# Designing a minibinder for an Umbelopsis EF-hand protein

The target is an EF-hand domain-containing protein from Umbelopsis, possibly a single domain of it.

Target sequence: MAMAHQPLNEFEIEEARECFKTLDPESKGVTATELMEAMRALGKIYSDEDVQRMISSADKHGKGRVDFQDFLALLENQKAKGSHEAAFVEVFEAMDSDKDGSITVQDIANYMASRGERMPEEEIKEMVHAADVSGDGRVNYEEFVKILTPSRINTTTFL

Starting binder sequence: MSEEELEEALEEALRELEEEEEELTEEYEEFMEEINRMLEELAEEGGEAAREMRRALRPLRFFAFLLYVVYMYEIDAEIPRVRRRRRRRQ

The predicted pose of the binder on its target:
Amino acid sequence: MAMAHQPLNEFEIEEARECFKTLDPESKGVTATELMEAMRALGKIYSDEDVQRMISSADKHGKGRVDFQDFLALLENQKAKGSHEAAFVEVFEAMDSDKDGSITVQDIANYMASRGERMPEEEIKEMVHAADVSGDGRVNYEEFVKILTPSRINTTTFL
Amino acid sequence: MSEEELEEALEEALRELEEEEEELTEEYEEFMEEINRMLEELAEEGGEAAREMRRALRPLRFFAFLLYVVYMYEIDAEIPRVRRRRRRRQ
């Protein structure tokens, strides 16, 4: 299954076009600040540092500005990479019911049950034990991400 | 693109996102059923090779579950964004 859908569909292209035209009505390209506004309007939130890296990768001519075609390519690249960080955080926080920054076997079991999945706690204990670098019977966020990204890159290896 | 054509594209995008959720769920459920069937067959077969294969297959259920919920979240997060854009245009 190709879950990491890479090309932008017609709706995404038109939404991006209108957002970009609002920020760049004269078609001169957008700056880093304007790019952050466009990404936020499209529901993407990145740090200033991430935006600067995106501009550097998209600004093939070194102009310090991103035109619309470069903006579309940037959106497709981010979609293709499957930036899963926001999803990882949201799922982890949903499991971490007491918000103490770690999850237990019981937290995982409860979350799975709320999603309609039955998995023996023994199997969940095995996975927690393998991920629990600190040895305290709990999984913090960094350990949780490692469950999903065992070797080279975030989750794209499994896809 | 006219306003009417844009609204139709928005509705089609929402429908496609909902179809992705259904397809992902069906594929996940089929995968989990297949893994469970293989685990049951290996348990009935017995022997060292069967035990080794069962140990290799058990983690796949957990990984598949985590991947499924991560992808469902990403799809679910797009639906409100698409709907919010429609309201802003109105």

All structures and binding outcomes here are computed predictions, and none comes from an experiment.

## 1. L6A

Does L6A hurt binding? No, predicted binding is essentially unchanged, so the starting design remains the baseline. Binder Leu6, in the first helix, has no steady contact with the target. The alanine variant cannot be placed reliably, which leaves its contacts unknown.

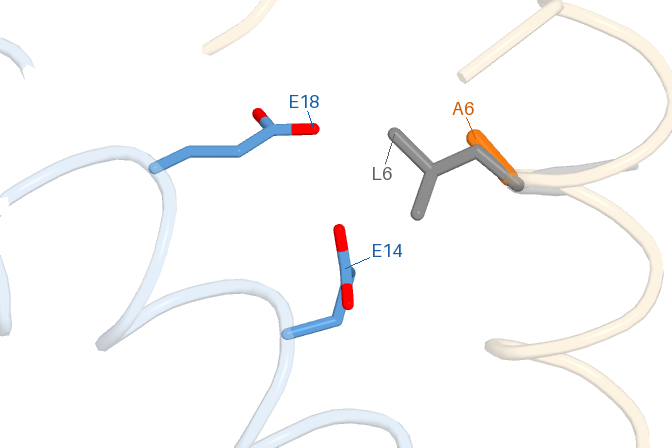
L6A with target Glu14 and Glu18, showing the old side chain in gray, the new one in orange and target residues in blue. The close-ups each come from a single predicted structure, whose polar contacts are dashed; the text goes by what most predictions agree on, which may be fewer bonds.

## 2. L6S

Is L6S deleterious to binding? No, it is predicted to be neutral, and the baseline stays. The modelled complex is again uncertain, but similar outcomes for alanine and polar serine suggest that binder Leu6 contributes little.

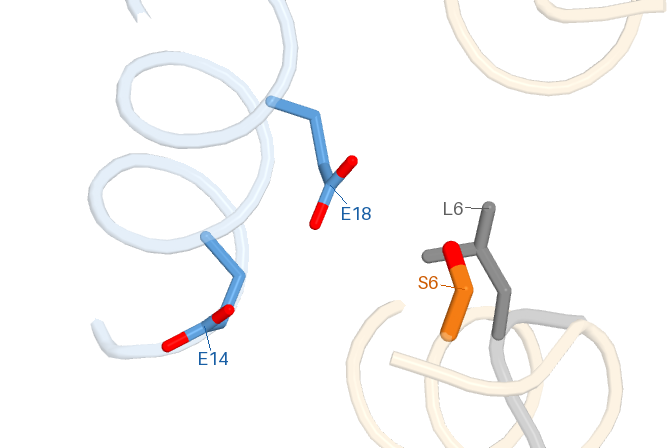
L6S with target Glu14 and Glu18.

## 3. L24G

Does the L24G variant lose or gain affinity? It loses predicted affinity and is dropped. Binder Leu24, in the first helix, rests against target Met1 and Met3, while the glycine variant has no dependable placement. Glycine removes the hydrophobic side chain and tends to loosen helices, and either effect could account for the loss.

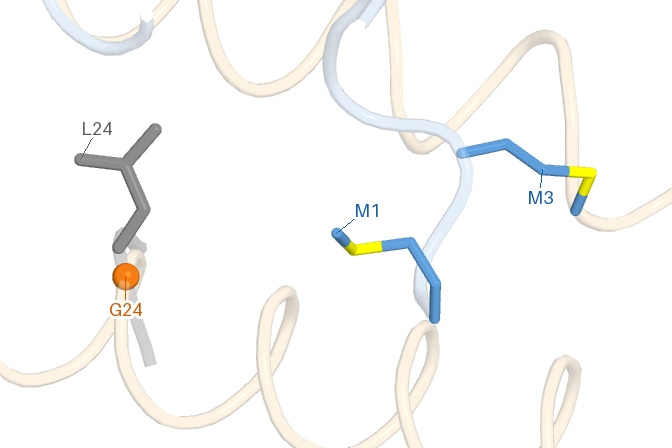
L24G with target Met1 and Met3.

## 4. L10V

What does L10V do to complex formation? It is predicted to leave it unaffected and is not kept. Binder Leu10, in the first helix, lies against target Phe11. Valine is shorter but still hydrophobic, though the model is too uncertain to show whether that contact survives.

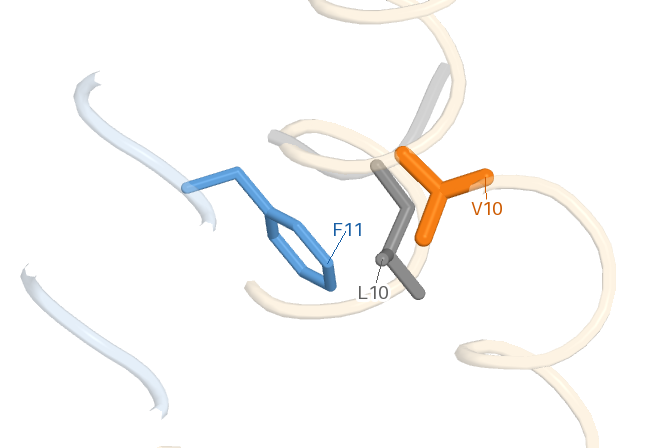
L10V with target Phe11.

## 5. R85F

Does R85F hurt binding? No, it is predicted to help, and this variant becomes the baseline. Binder Arg85, in the second helix, forms a salt bridge with target Glu15. Phenylalanine gives up that pairing and lies across target Phe11, Glu14, Glu15 and Glu18, while binder Ala13 loses touch with target Phe11.

Although this target helix is acidic, its aromatic ring and the carbon stems of its glutamates offer nonpolar surface. Covering that surface may be worth more than the salt bridge.

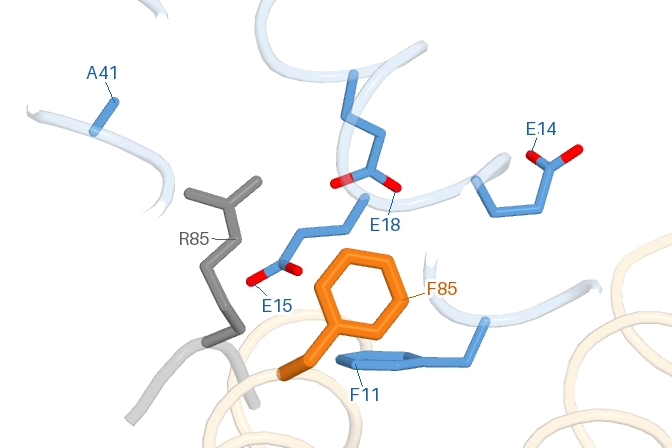
R85F with target Phe11, Glu14, Glu15, Glu18 and Ala41.

## 6. F62L

Is F62L deleterious to binding? No, it is neutral in the prediction and is not adopted here. Binder Phe62, in the second helix, meets target Ile108, Met112, Met119, Met127 and Ile147. Leucine keeps the methionines and trades both isoleucines for target Ile124. Elsewhere, binder Val70 gains target Val91, and binder Pro59 loses target Met127. The flexible methionines may let this patch accept either hydrophobic shape.

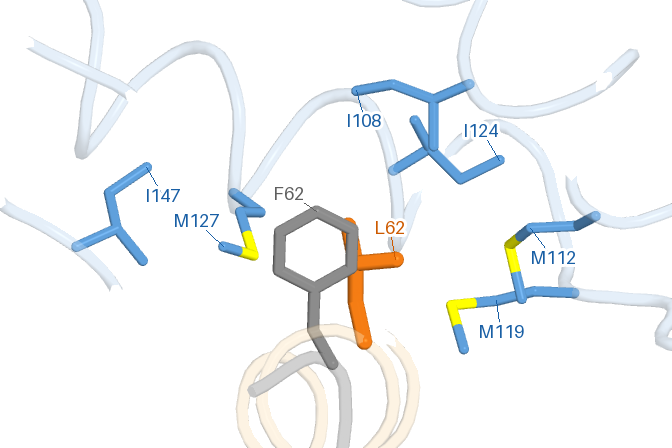
F62L with target Ile108, Met112, Met119, Ile124, Met127 and Ile147.

## 7. L10I+F31I+R58H+Y68K

Does L10I+F31I+R58H+Y68K lose or gain affinity? Neither is predicted, so the baseline holds. In the binder's first helix, Ile10 keeps the contact with target Phe11, and Ile31 only grazes target Phe158, as Phe31 does. In the second, His58 replaces arginine's salt bridges to target Glu123 and Glu126 with a hydrogen bond to Glu123, and Lys68 loses tyrosine's faint contact with target Phe158.

Binder Ala13 and Val70 also pick up target Phe11 and His84, respectively. The individual effects may be small or may cancel.

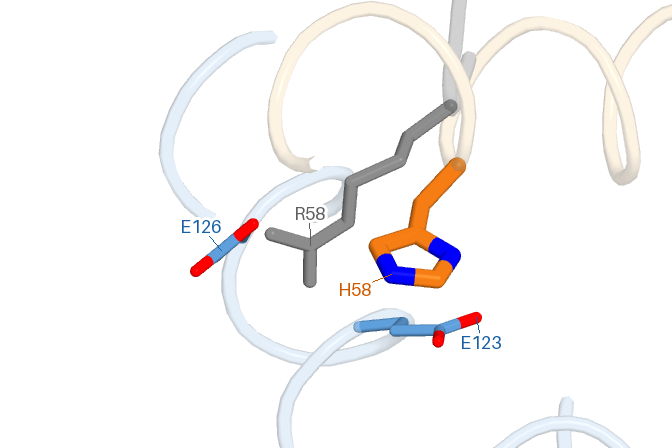
R58H with target Glu123 and Glu126.

## 8. R58N

How does R58N affect complex formation? It is predicted to make little difference, and binder Arg58 stays. Like histidine, asparagine hydrogen-bonds to target Glu123 and gives up the salt bridges to Glu123 and Glu126. Those charge pairs appear dispensable, perhaps because water competes for them.

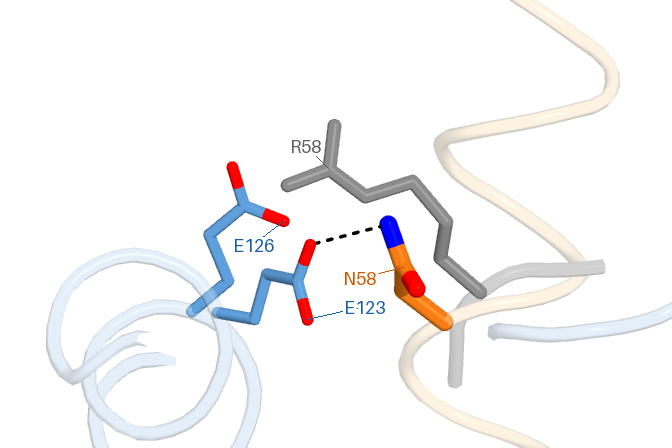
R58N with target Glu123 and Glu126.

## 9. L10I

Does L10I alone hurt binding? No, computed binding is about the same, and the substitution is set aside. Isoleucine sits against target Phe11 just as leucine does, and binder Ala13 regains contact with that ring. Together with L10V, this suggests that several aliphatic side chains serve equally well here.

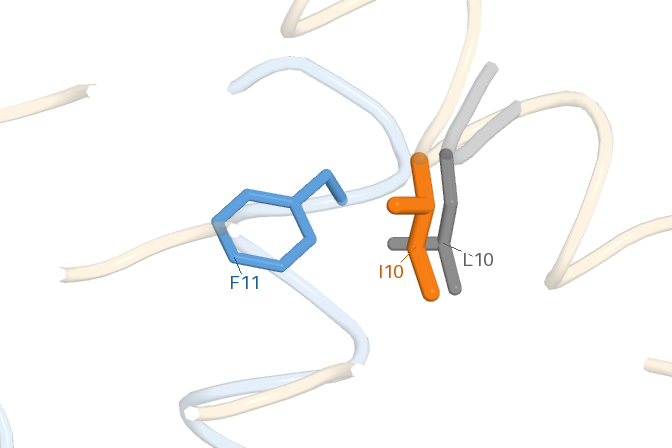
L10I with target Phe11.

## 10. L66F

Is L66F deleterious to binding? No, it is predicted to be advantageous and joins the baseline. Binder Leu66, in the second helix, touches target Phe144 and Leu148. Phenylalanine keeps both and also reaches target Val91, Met95, Ile108, Tyr111 and Met112, while binder Val70 gains target Ala87. The larger ring probably fills a hydrophobic pocket that leucine leaves partly empty.

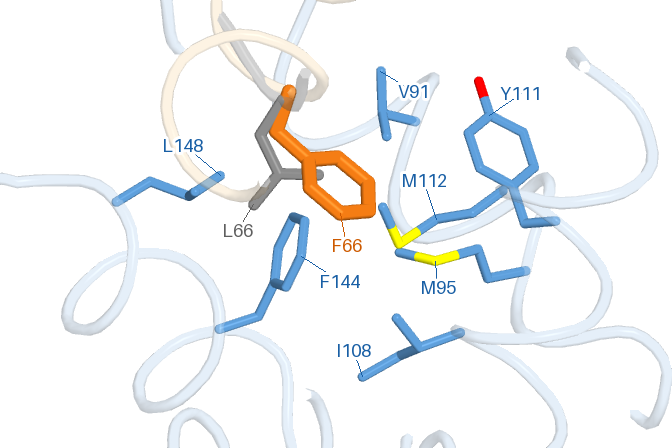
L66F with target Val91, Met95, Ile108, Tyr111, Met112, Phe144 and Leu148.

## 11. A13K

Does A13K lower or raise affinity? Predicted affinity stays level, and alanine is retained. In this baseline, binder Ala13 in the first helix rests on target Phe11, whereas lysine only brushes target Asn9 and Phe11. The position seems peripheral enough for a charged tip to remain in water.

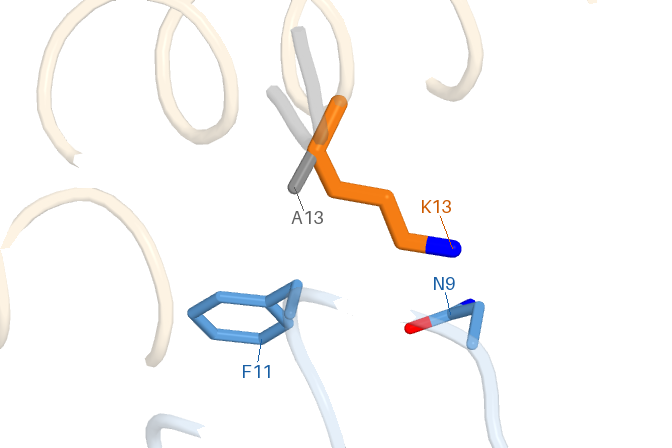
A13K with target Asn9 and Phe11.

## 12. F66K

What does F66K do to complex formation? Complex formation is predicted to be strongly disfavoured, so binder Phe66 stays. The substitution removes the ring from the pocket lined by target residues such as Met95, Tyr111 and Phe144. No reliable arrangement emerges for the lysine variant, but lost packing and the cost of burying a charge are likely causes.

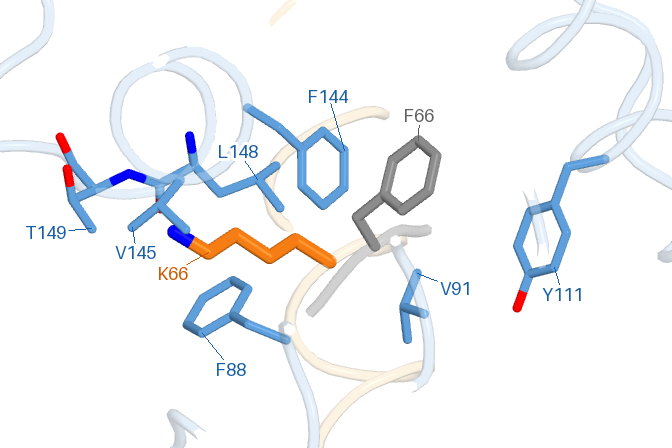
F66K, overlaid on the baseline's pose, with target Phe88, Val91, Tyr111, Phe144, Val145, Leu148 and Thr149.

## 13. F63R

Does F63R hurt binding? No, it helps in the prediction and is carried forward. Binder Phe63, in the second helix, contacts target Met127, Leu148 and Ile153, of which arginine keeps only Leu148. Arginine's carbon stem can lie against a hydrophobic residue, but no new salt bridge appears, and the contacts do not explain the gain.

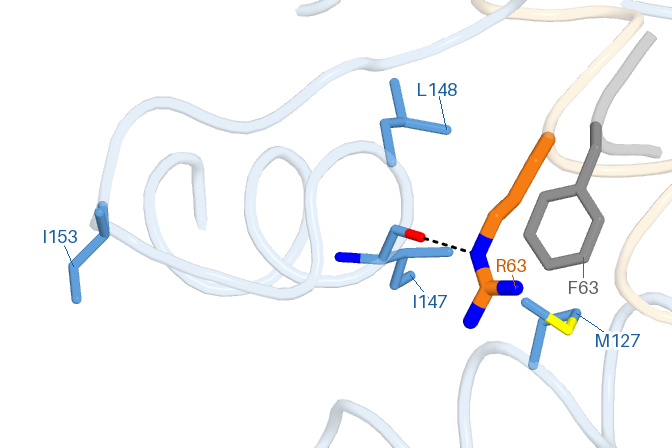
F63R with target Met127, Ile147, Leu148 and Ile153.

## 14. R58Y

Is R58Y deleterious to binding? No, it is expected to be neutral, and the baseline is unchanged. Tyrosine lies against target Glu123 and Glu126 without arginine's salt bridges. As with histidine and asparagine, binder position 58 seems not to need a positive charge.

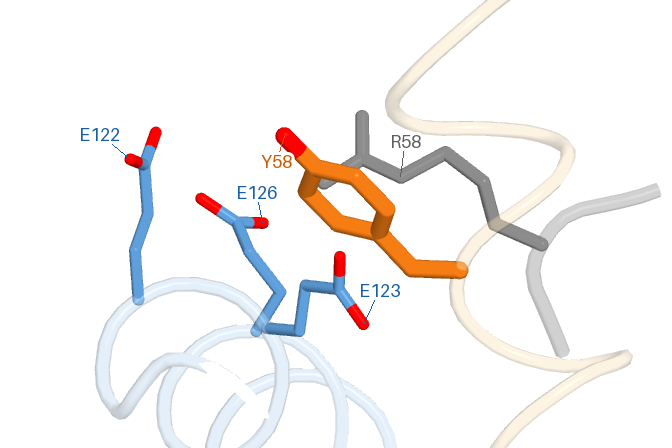
R58Y with target Glu122, Glu123 and Glu126.

## 15. P59Y+F62L+V69A+Y71L

Does P59Y+F62L+V69A+Y71L lose or gain affinity? It gains predicted affinity, and all four substitutions, which lie in the second helix, enter the baseline. Where binder Pro59 touches target Met127, tyrosine reaches target Ala130, Ala131 and Ile147.

The other three shed contacts. Binder Leu62 keeps only target Met127 from phenylalanine's broad hydrophobic patch, binder Ala69 keeps target Tyr111 but loses Val91, and binder Leu71 merely skims target His84, which tyrosine presses against. Elsewhere, binder Tyr28 and Arg55 gain packing with target Glu117 and Ala130, respectively. Binder Arg58 shifts its packing from target Glu123 to Glu126 while losing its salt bridge to the latter, and binder Arg63 leaves target Leu148.

Replacing proline could both steady the helix and cover more nonpolar surface, but no substitution can be credited alone. Only F62L has been tried singly, with a neutral prediction on an earlier baseline.

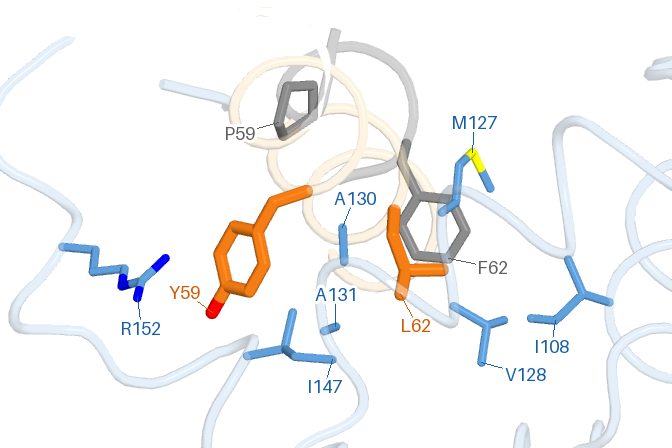
F62L and P59Y with target Ile108, Met127, Val128, Ala130, Ala131, Ile147 and Arg152.

## 16. L6E+M32L+L60Y+R81E

How does L6E+M32L+L60Y+R81E affect complex formation? It is predicted to leave it about the same, and none of the substitutions is kept. In the binder's first helix, Glu6 loses the contact that leucine now makes with target Glu14, and Leu32 grazes target Glu117 but no longer Met119. In the second, Tyr60 loses a marginal contact with target Leu159.

Binder Arg81 forms a salt bridge with target Glu15 and a hydrogen bond to the backbone of target Leu42, but sits near the like charge of target Lys44. Glutamate makes no lasting contact, and binder Phe85 also loses its packing with target Phe11, Glu15 and Glu18. The contacts do not explain why these losses cost so little.

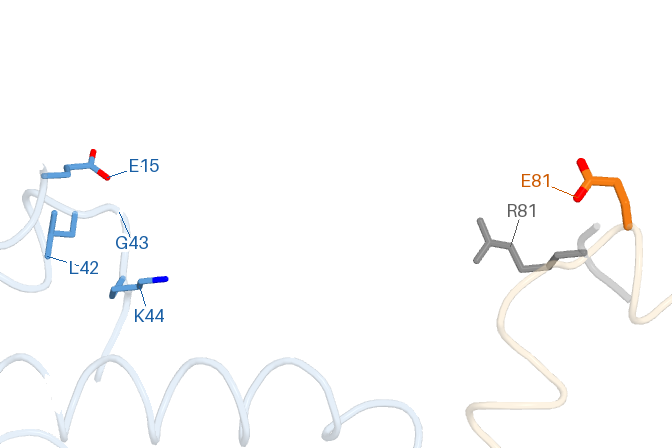
R81E with target Glu15, Leu42, Gly43 and Lys44.

## 17. R55K

Does R55K hurt binding? No, modelled binding is essentially unchanged, and binder Arg55 stays. Both side chains reach from the second helix to target Ala130, plausibly because their long carbon stems pack alike.

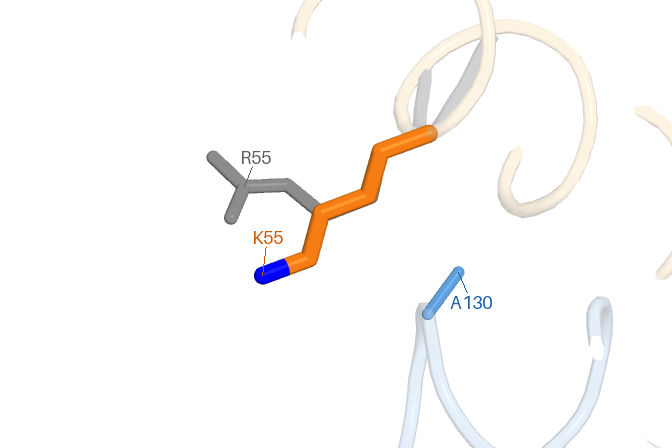
R55K with target Ala130.

## What the predictions favor

The best design carries P59Y+F62L+F63R+L66F+V69A+Y71L+R85F. It is predicted to bind far better than the starting design, and its interface is modelled with confidence.

Final binder sequence: MSEEELEEALEEALRELEEEEEELTEEYEEFMEEINRMLEELAEEGGEAAREMRRALRYLRLRAFFLYAVLMYEIDAEIPRVRRFRRRRQ

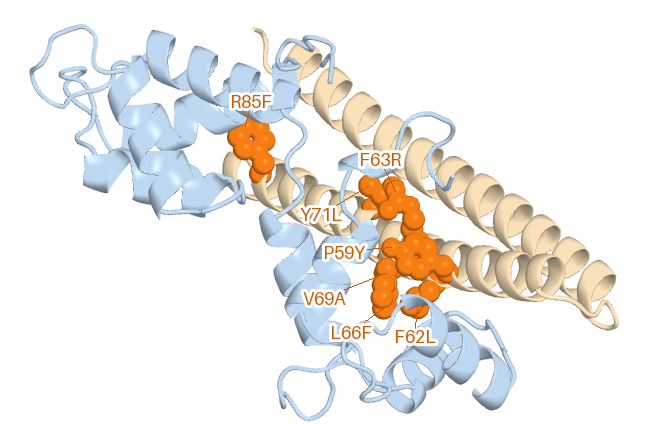
The final complex, with the target in pale blue, the binder in pale orange and side chains that differ from the start as orange spheres.

Above all, the predictions favor a large hydrophobic side chain at binder position 66, where phenylalanine outperforms leucine. In the final model it sits among target Met95, Ile103, Val139, Phe144, Ile147 and Leu148. Binder Phe65, Val70 and Tyr73 extend this nonpolar face, although no variant tests them. A second ring is favored at binder position 85, against target Phe11 and the nearby glutamates.

Binder Tyr59, Leu62, Ala69 and Leu71 are favored as a group, and arginine is preferred to phenylalanine at position 63 for unclear reasons. Binder positions 6, 10, 13, 55 and 58 tolerate the alternatives tried, and the salt bridges from positions 58 and 85 appear replaceable. The choices to avoid are glycine at helical position 24 and, most of all, a charged lysine at position 66.